# Nanobody mutations at a helix, loop and strand site of a glyoxalase-family protein

This site asks a binder to handle several kinds of chemistry at once. A helix places charged side chains beside an aromatic ring, proline-rich loops offer nonpolar surface, and a strand presents backbone groups that need hydrogen-bond partners if water is displaced. The target is a glyoxalase/bleomycin resistance protein/dioxygenase from Actinomycetes, and the binder is a 124-residue nanobody. All structures and binding effects described here come from computation, not experiment.

Target sequence: MTGRWPALFSGWRENVVMVTFKINLLVVYTADLDACGEFYGRLGLRFTRERHGSGPEHLAATLADGSVLELYPARSGVPTGRLRLGLTVDPGTTEPPLPPGCHVLQDPDGRTVDLQVGIR

Starting nanobody: QVQLVESGGGLVQAGGSLRLSCAASRRTGSANIMAWFRQAPGKEREFVAKISGTRGTTTYGDSVKGRFTISRDNAEYLVYLQMDSLKPEDTAVYYCAANLLGLVSDSESAFDYWGQGTQVTVSS

Numbering is sequential along each chain and follows no antibody scheme. Each variant is made from, and compared with, the best design so far, called the reference.

At the start, CDR3 makes most of the contacts. Binder G102 and V104 form backbone hydrogen bonds with target Q106 and V104, respectively. Binder L100, L101, L103 and D112 together cover target R42, P96, L98 and L105. In CDR2, T54 hydrogen-bonds to target P108.

## Variant 1

R27N+T28Y+L100W is predicted to bind far more weakly than the starting design. In the reference, binder L100 rests on target R42, which binder T28 only grazes, and binder R27 has no stable partner. The variant cannot be placed reliably on the target, so crowding by the two new aromatic side chains is only a guess.

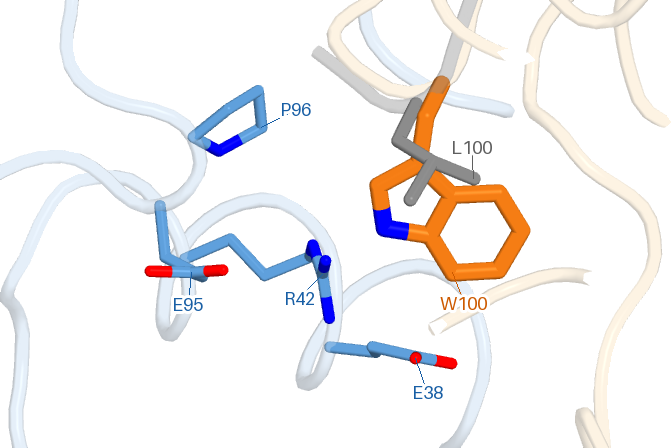
L100W is shown with target E38, R42, E95 and P96, with the old side chain gray, the new one orange and target residues blue. These views use one predicted model apiece and draw its polar contacts as dashes; a bond that most other predictions lack is treated as absent in the text.

## Variant 2

Predicted affinity increases with N32T+G102L. Binder G102 offers only its backbone bond to target Q106. Leucine keeps that bond and adds packing against target F39, Q106, D107 and P108. Binder T32 merely brushes target R42, so filling the space beside the glycine is the likelier cause, although the mutations are not tested apart. Elsewhere, binder L100 reaches target P96. This variant becomes the reference.

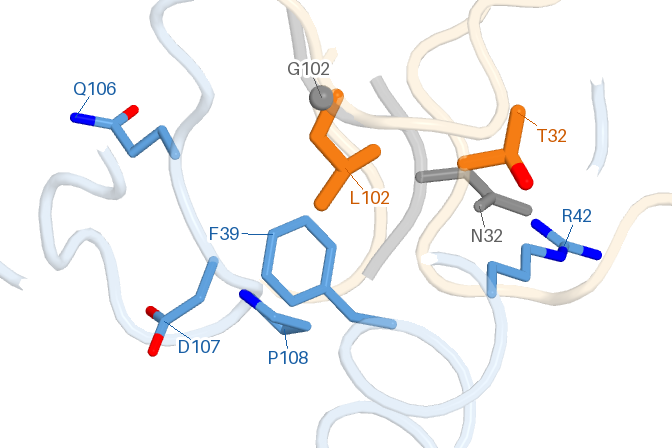
G102L and N32T are shown with target F39, R42, Q106, D107 and P108.

## Variant 3

T28I+T54V+L102R is expected to be a stronger binder. Like leucine, binder R102 lies against target F39, D107 and P108, but it adds hydrogen bonds to the backbone of target Q106 and D107. A long aliphatic stem ending in hydrogen-bond donors plausibly suits this mixed surface.

Binder V54 packs against target P108 where threonine makes a hydrogen bond, and binder I28 keeps a backbone bond to target R42. Binder S30, A31 and T32 gain contacts with the target helix. All three mutations carry forward and share the credit.

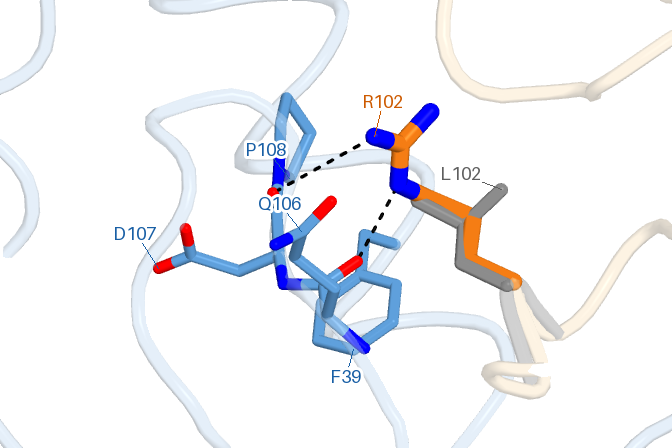
L102R is shown with target F39, Q106, D107 and P108.

## Variant 4

V104I+S109E leaves predicted affinity about the same. Isoleucine reproduces valine's backbone pairing with target V104 and its packing along target V104, L105 and Q106, so the extra carbon appears to add little. Binder position 109 has no lasting contact as either residue. The reference is unchanged.

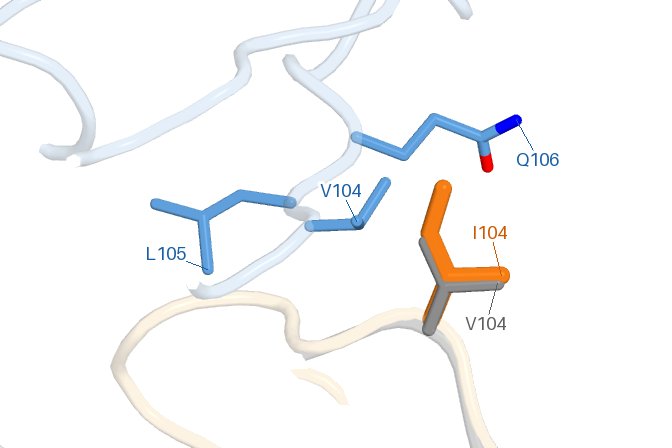
Binder V104I is shown with target V104, L105 and Q106.

## Variant 5

A31F+L101M+V104I is predicted to diminish binding greatly. Binder F31 touches more of the target helix than alanine does, yet binder S30 and T32 lose their hydrogen bonds to target E38 and R42. The ring may be pushing CDR1 out of position. Binder M101 also gives up leucine's contact with target R42, while binder I104 keeps valine's contacts. None of the mutations is kept.

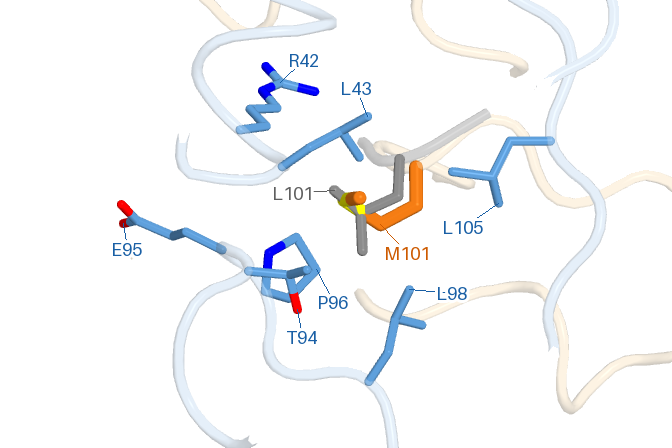
L101M is shown with target R42, L43, T94, E95, P96, L98 and L105.

## Variant 6

By the score, V54S+R102G+V104L is far inferior. Binder G102 retains the backbone bond to target Q106 but loses everything the arginine side chain supplies, and CDR1 loses its backbone bonds to target E38. Binder S54 gains hydrogen bonds to target P108, and binder L104 matches valine's contacts. Removal of the arginine is therefore the leading suspect.

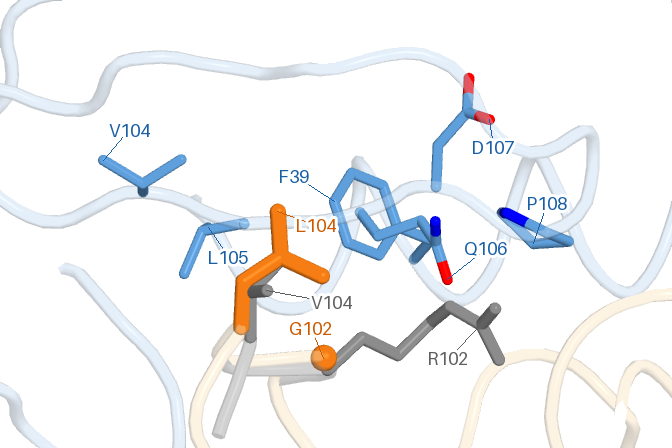
Binder R102G and V104L are shown with target F39 and V104 through P108.

## Variant 7

R55G+V104I is predicted to bind about as tightly as the reference. Binder R55 only skims target A31, so glycine has little contact to lose. Isoleucine again behaves like valine on the target strand, suggesting that either β-branched side chain fits. The reference remains variant 3.

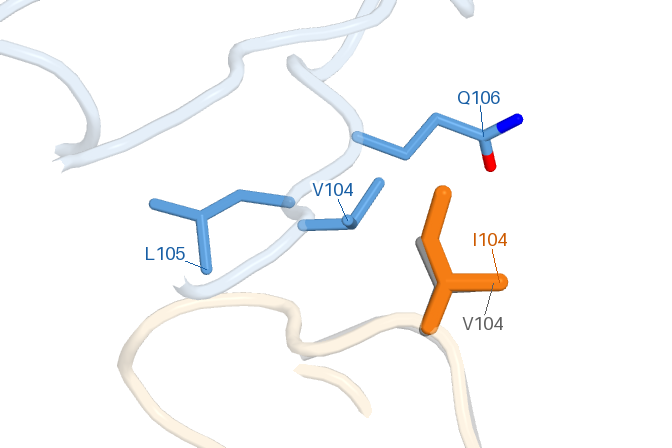
Binder V104I is shown beside target V104, L105 and Q106.

## Variant 8

Predicted affinity decreases with V54M+L100Y+L101Y. Both tyrosines add hydrogen bonds, binder Y100 to target R42 and binder Y101 to the backbone of target E95 and P96. However, binder M54 no longer sits on target P108, and binder A31 and L103 lose target A35 and L98, respectively. New polar bonds must repay the cost of shedding water, and these may not also make up for the lost packing.

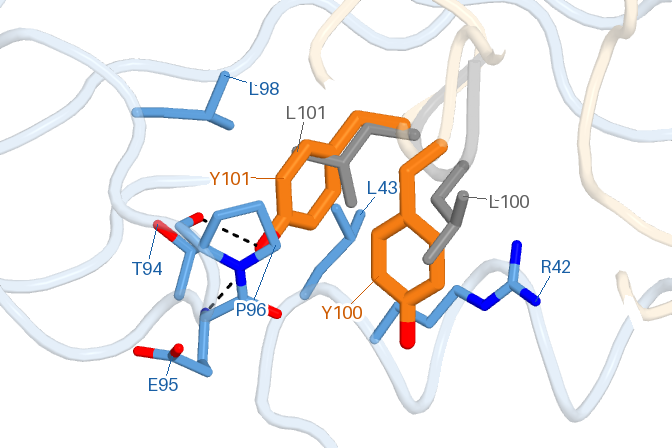
L101Y and L100Y are shown with target R42, L43, T94, E95, P96 and L98.

## Variant 9

T32S+L101I+R102K is expected to be a much weaker binder. In the reference, binder T32 and L101 both engage target R42, and binder R102 bonds to the target backbone. The variant has no trustworthy modelled placement, so contacts cannot explain the result. Each swap looks conservative, but serine lacks a methyl, isoleucine branches nearer the backbone, and lysine lacks arginine's flat array of donors.

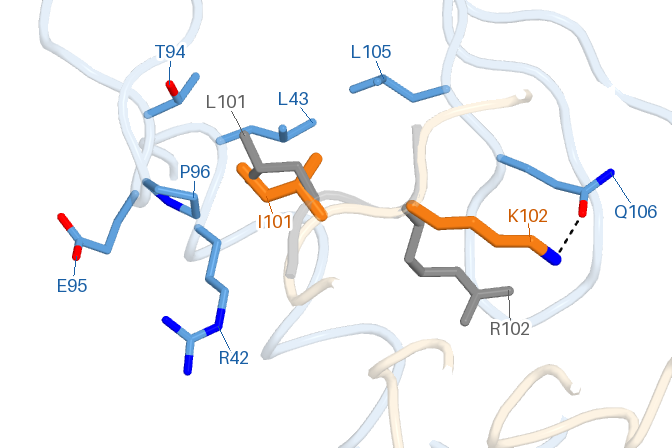
L101I and R102K are shown with target R42, L43, T94, E95, P96, L105 and Q106.

## Variant 10

With A31L+R102G, predicted affinity decreases sharply. Binder A31 nestles against target A35 and F39, whereas leucine finds no stable contact. Binder G102 again keeps only its backbone bond. The nanobody shifts, and CDR1 loses hydrogen bonds to target E38 and R42. Added bulk at 31 and the missing side chain at 102 could both contribute.

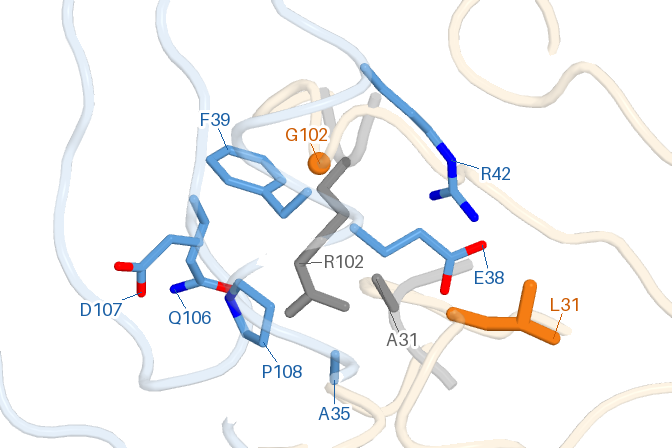
R102G and A31L are shown with target A35, E38, F39, R42, Q106, D107 and P108.

## Variant 11

R102E+D112T is predicted to bind more weakly. Binder E102 still touches target F39 and pairs with the backbone of target Q106, but it loses target D107 and P108. A carboxylate cannot donate arginine's hydrogen bonds and may be repelled by target D107. Binder T112 meets target P96 just as aspartate does, which points toward position 102 as the cause.

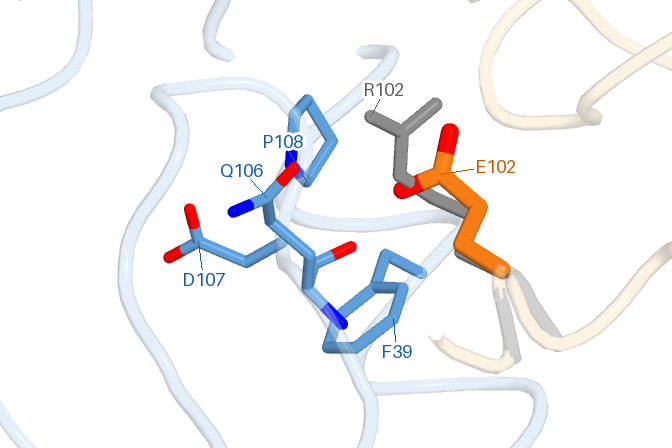
R102E is shown with target F39, Q106, D107 and P108.

## Variant 12

G29D+L103F is markedly inferior by the score. Where glycine hardly meets the target, binder D29 forms a salt bridge with target R42 but also sits near the like charge of target E38. Binder S30 and A31 lose their backbone bonds to that glutamate, so repulsion may outweigh the bridge. Binder F103 keeps leucine's contacts with target L98 and L105, though its size could also carry a cost.

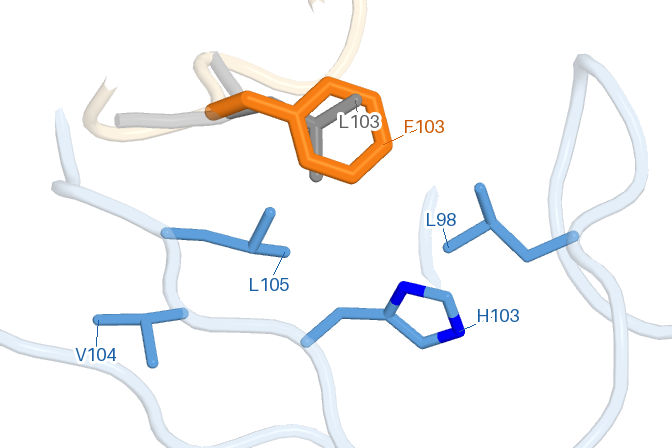
L103F is shown with target L98, H103, V104 and L105.

## Variant 13

R102D+L103I is predicted to diminish binding severely. No dependable complex emerges, so any explanation rests on the reference contacts. Aspartate is short and cannot replace arginine as a donor to the backbone of target Q106 and D107. Isoleucine may also fit less well than leucine against target L98 and L105.

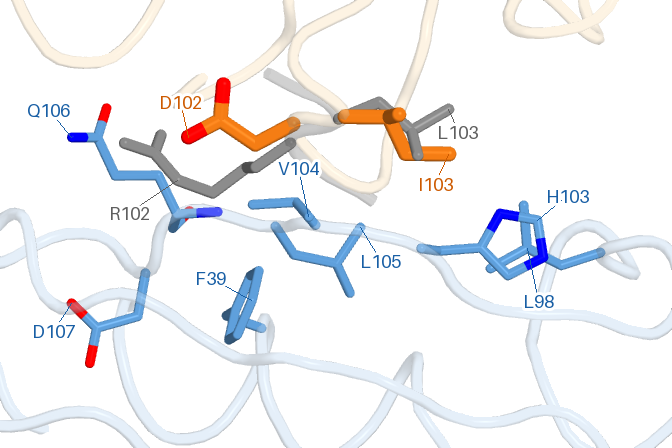
R102D and L103I are shown with target F39, L98 and H103 through D107.

## Variant 14

S52G+R55G+V104I+F111Y is predicted to boost binding. Binder G55 gains a backbone bond with target P108, and binder V54 moves from that proline onto target Q106, D109 and G110. Binder positions 52 and 111 have no stable contacts before or after, and I104 keeps valine's. Binder R102 loses its bond to target D107, and binder L103 loses target L98.

Because R55G+V104I is neutral in variant 7, the gain seems to require S52G, F111Y or both. A further glycine may let CDR2 settle differently. All four mutations enter the reference.

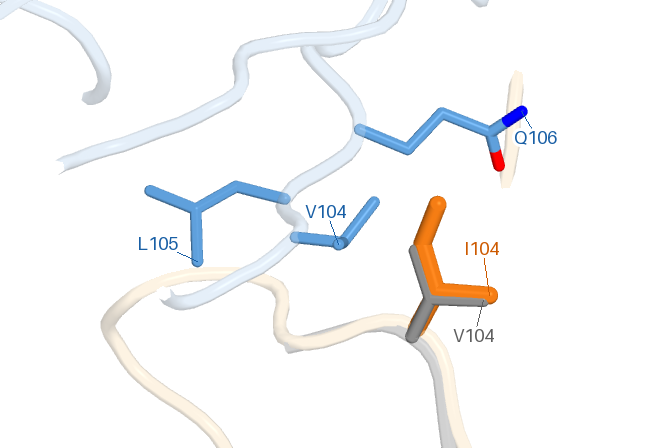
Binder V104I is shown against target V104, L105 and Q106.

## Variant 15

T32N+D112Y is predicted to bind more tightly. Binder D112 touches only target P96, while tyrosine spans target P96 and L98, a nonpolar patch that should suit a ring better than a charge. Restoring binder N32 gives up threonine's hydrogen bond to target R42, so the tyrosine is the likelier contributor. Binder R27 gains a backbone bond to target R42, while binder G55 and L100 lose backbone bonds to the target. Both mutations carry forward.

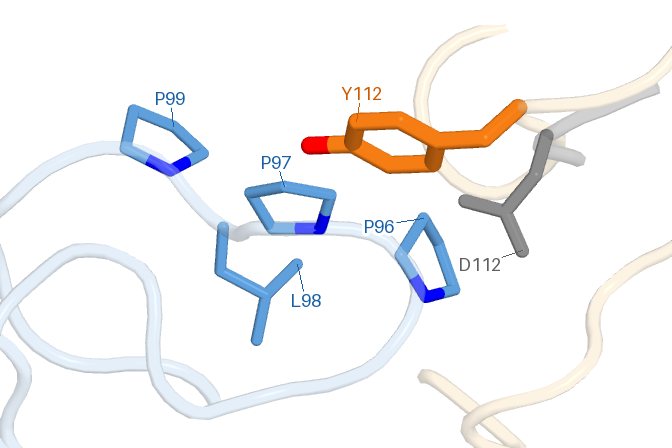
D112Y is shown with target P96, P97, L98 and P99.

## Variant 16

V54S+R102G+I104L+Y112D is expected to be a far weaker binder. Binder G102 loses arginine's packing around target F39 and P108, and binder D112 scarcely reaches the patch that tyrosine covers. The nanobody shifts and CDR1 rearranges on the helix. Binder S54 gains bonds to target P108 and binder L104 preserves the strand contacts, but these apparently cannot replace the two large side chains.

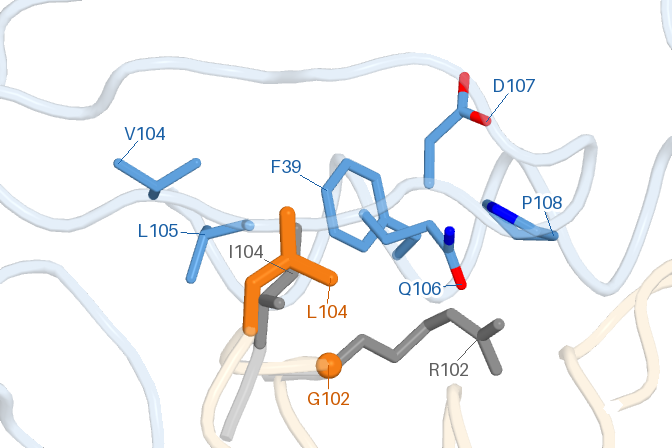
Binder R102G and I104L are shown with target F39 and V104 through P108.

## The resulting design

Variant 15 is the best overall. It is far superior to the start by the score, and its interface is modelled with confidence. It carries T28I+S52G+T54V+R55G+G102R+V104I+F111Y+D112Y.

Final sequence: QVQLVESGGGLVQAGGSLRLSCAASRRIGSANIMAWFRQAPGKEREFVAKIGGVGGTTTYGDSVKGRFTISRDNAEYLVYLQMDSLKPEDTAVYYCAANLLRLISDSESAYYYWGQGTQVTVSS

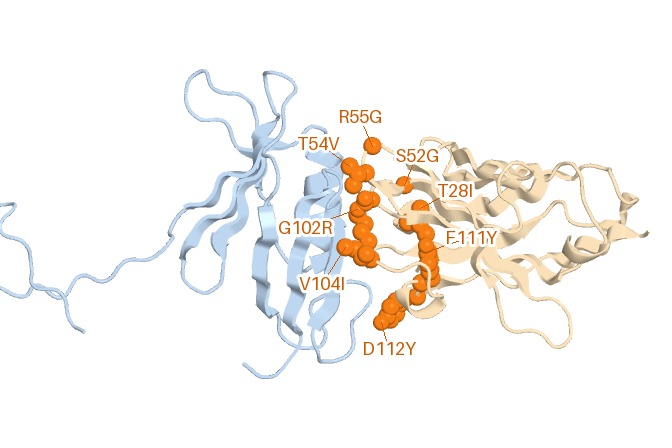
The final complex is shown with the target pale blue, the binder pale orange and side chains that differ from the start as orange spheres.

## What this target wants

The predictions favor a CDR3 whose backbone pairs with the target strand at binder positions 102 and 104. Arginine is the favored residue at 102, where it packs against target F39 and P108 and donates to the target backbone. Valine and isoleucine serve about equally at 104. Leucines at binder 100, 101 and 103, with tyrosine at 112, cover target R42, P96, L98 and L105. The favored designs also keep a small alanine at binder 31, CDR1 backbone bonds to target E38 and R42, and valine at binder 54.

The predictions argue against glycine or an acid at binder 102, bulk at 31, a negative charge beside target E38, and replacement of the CDR3 leucines, although each warning comes from combined mutations. Extra hydrogen bonds or a salt bridge do not ensure higher predicted affinity when existing contacts are lost along the way.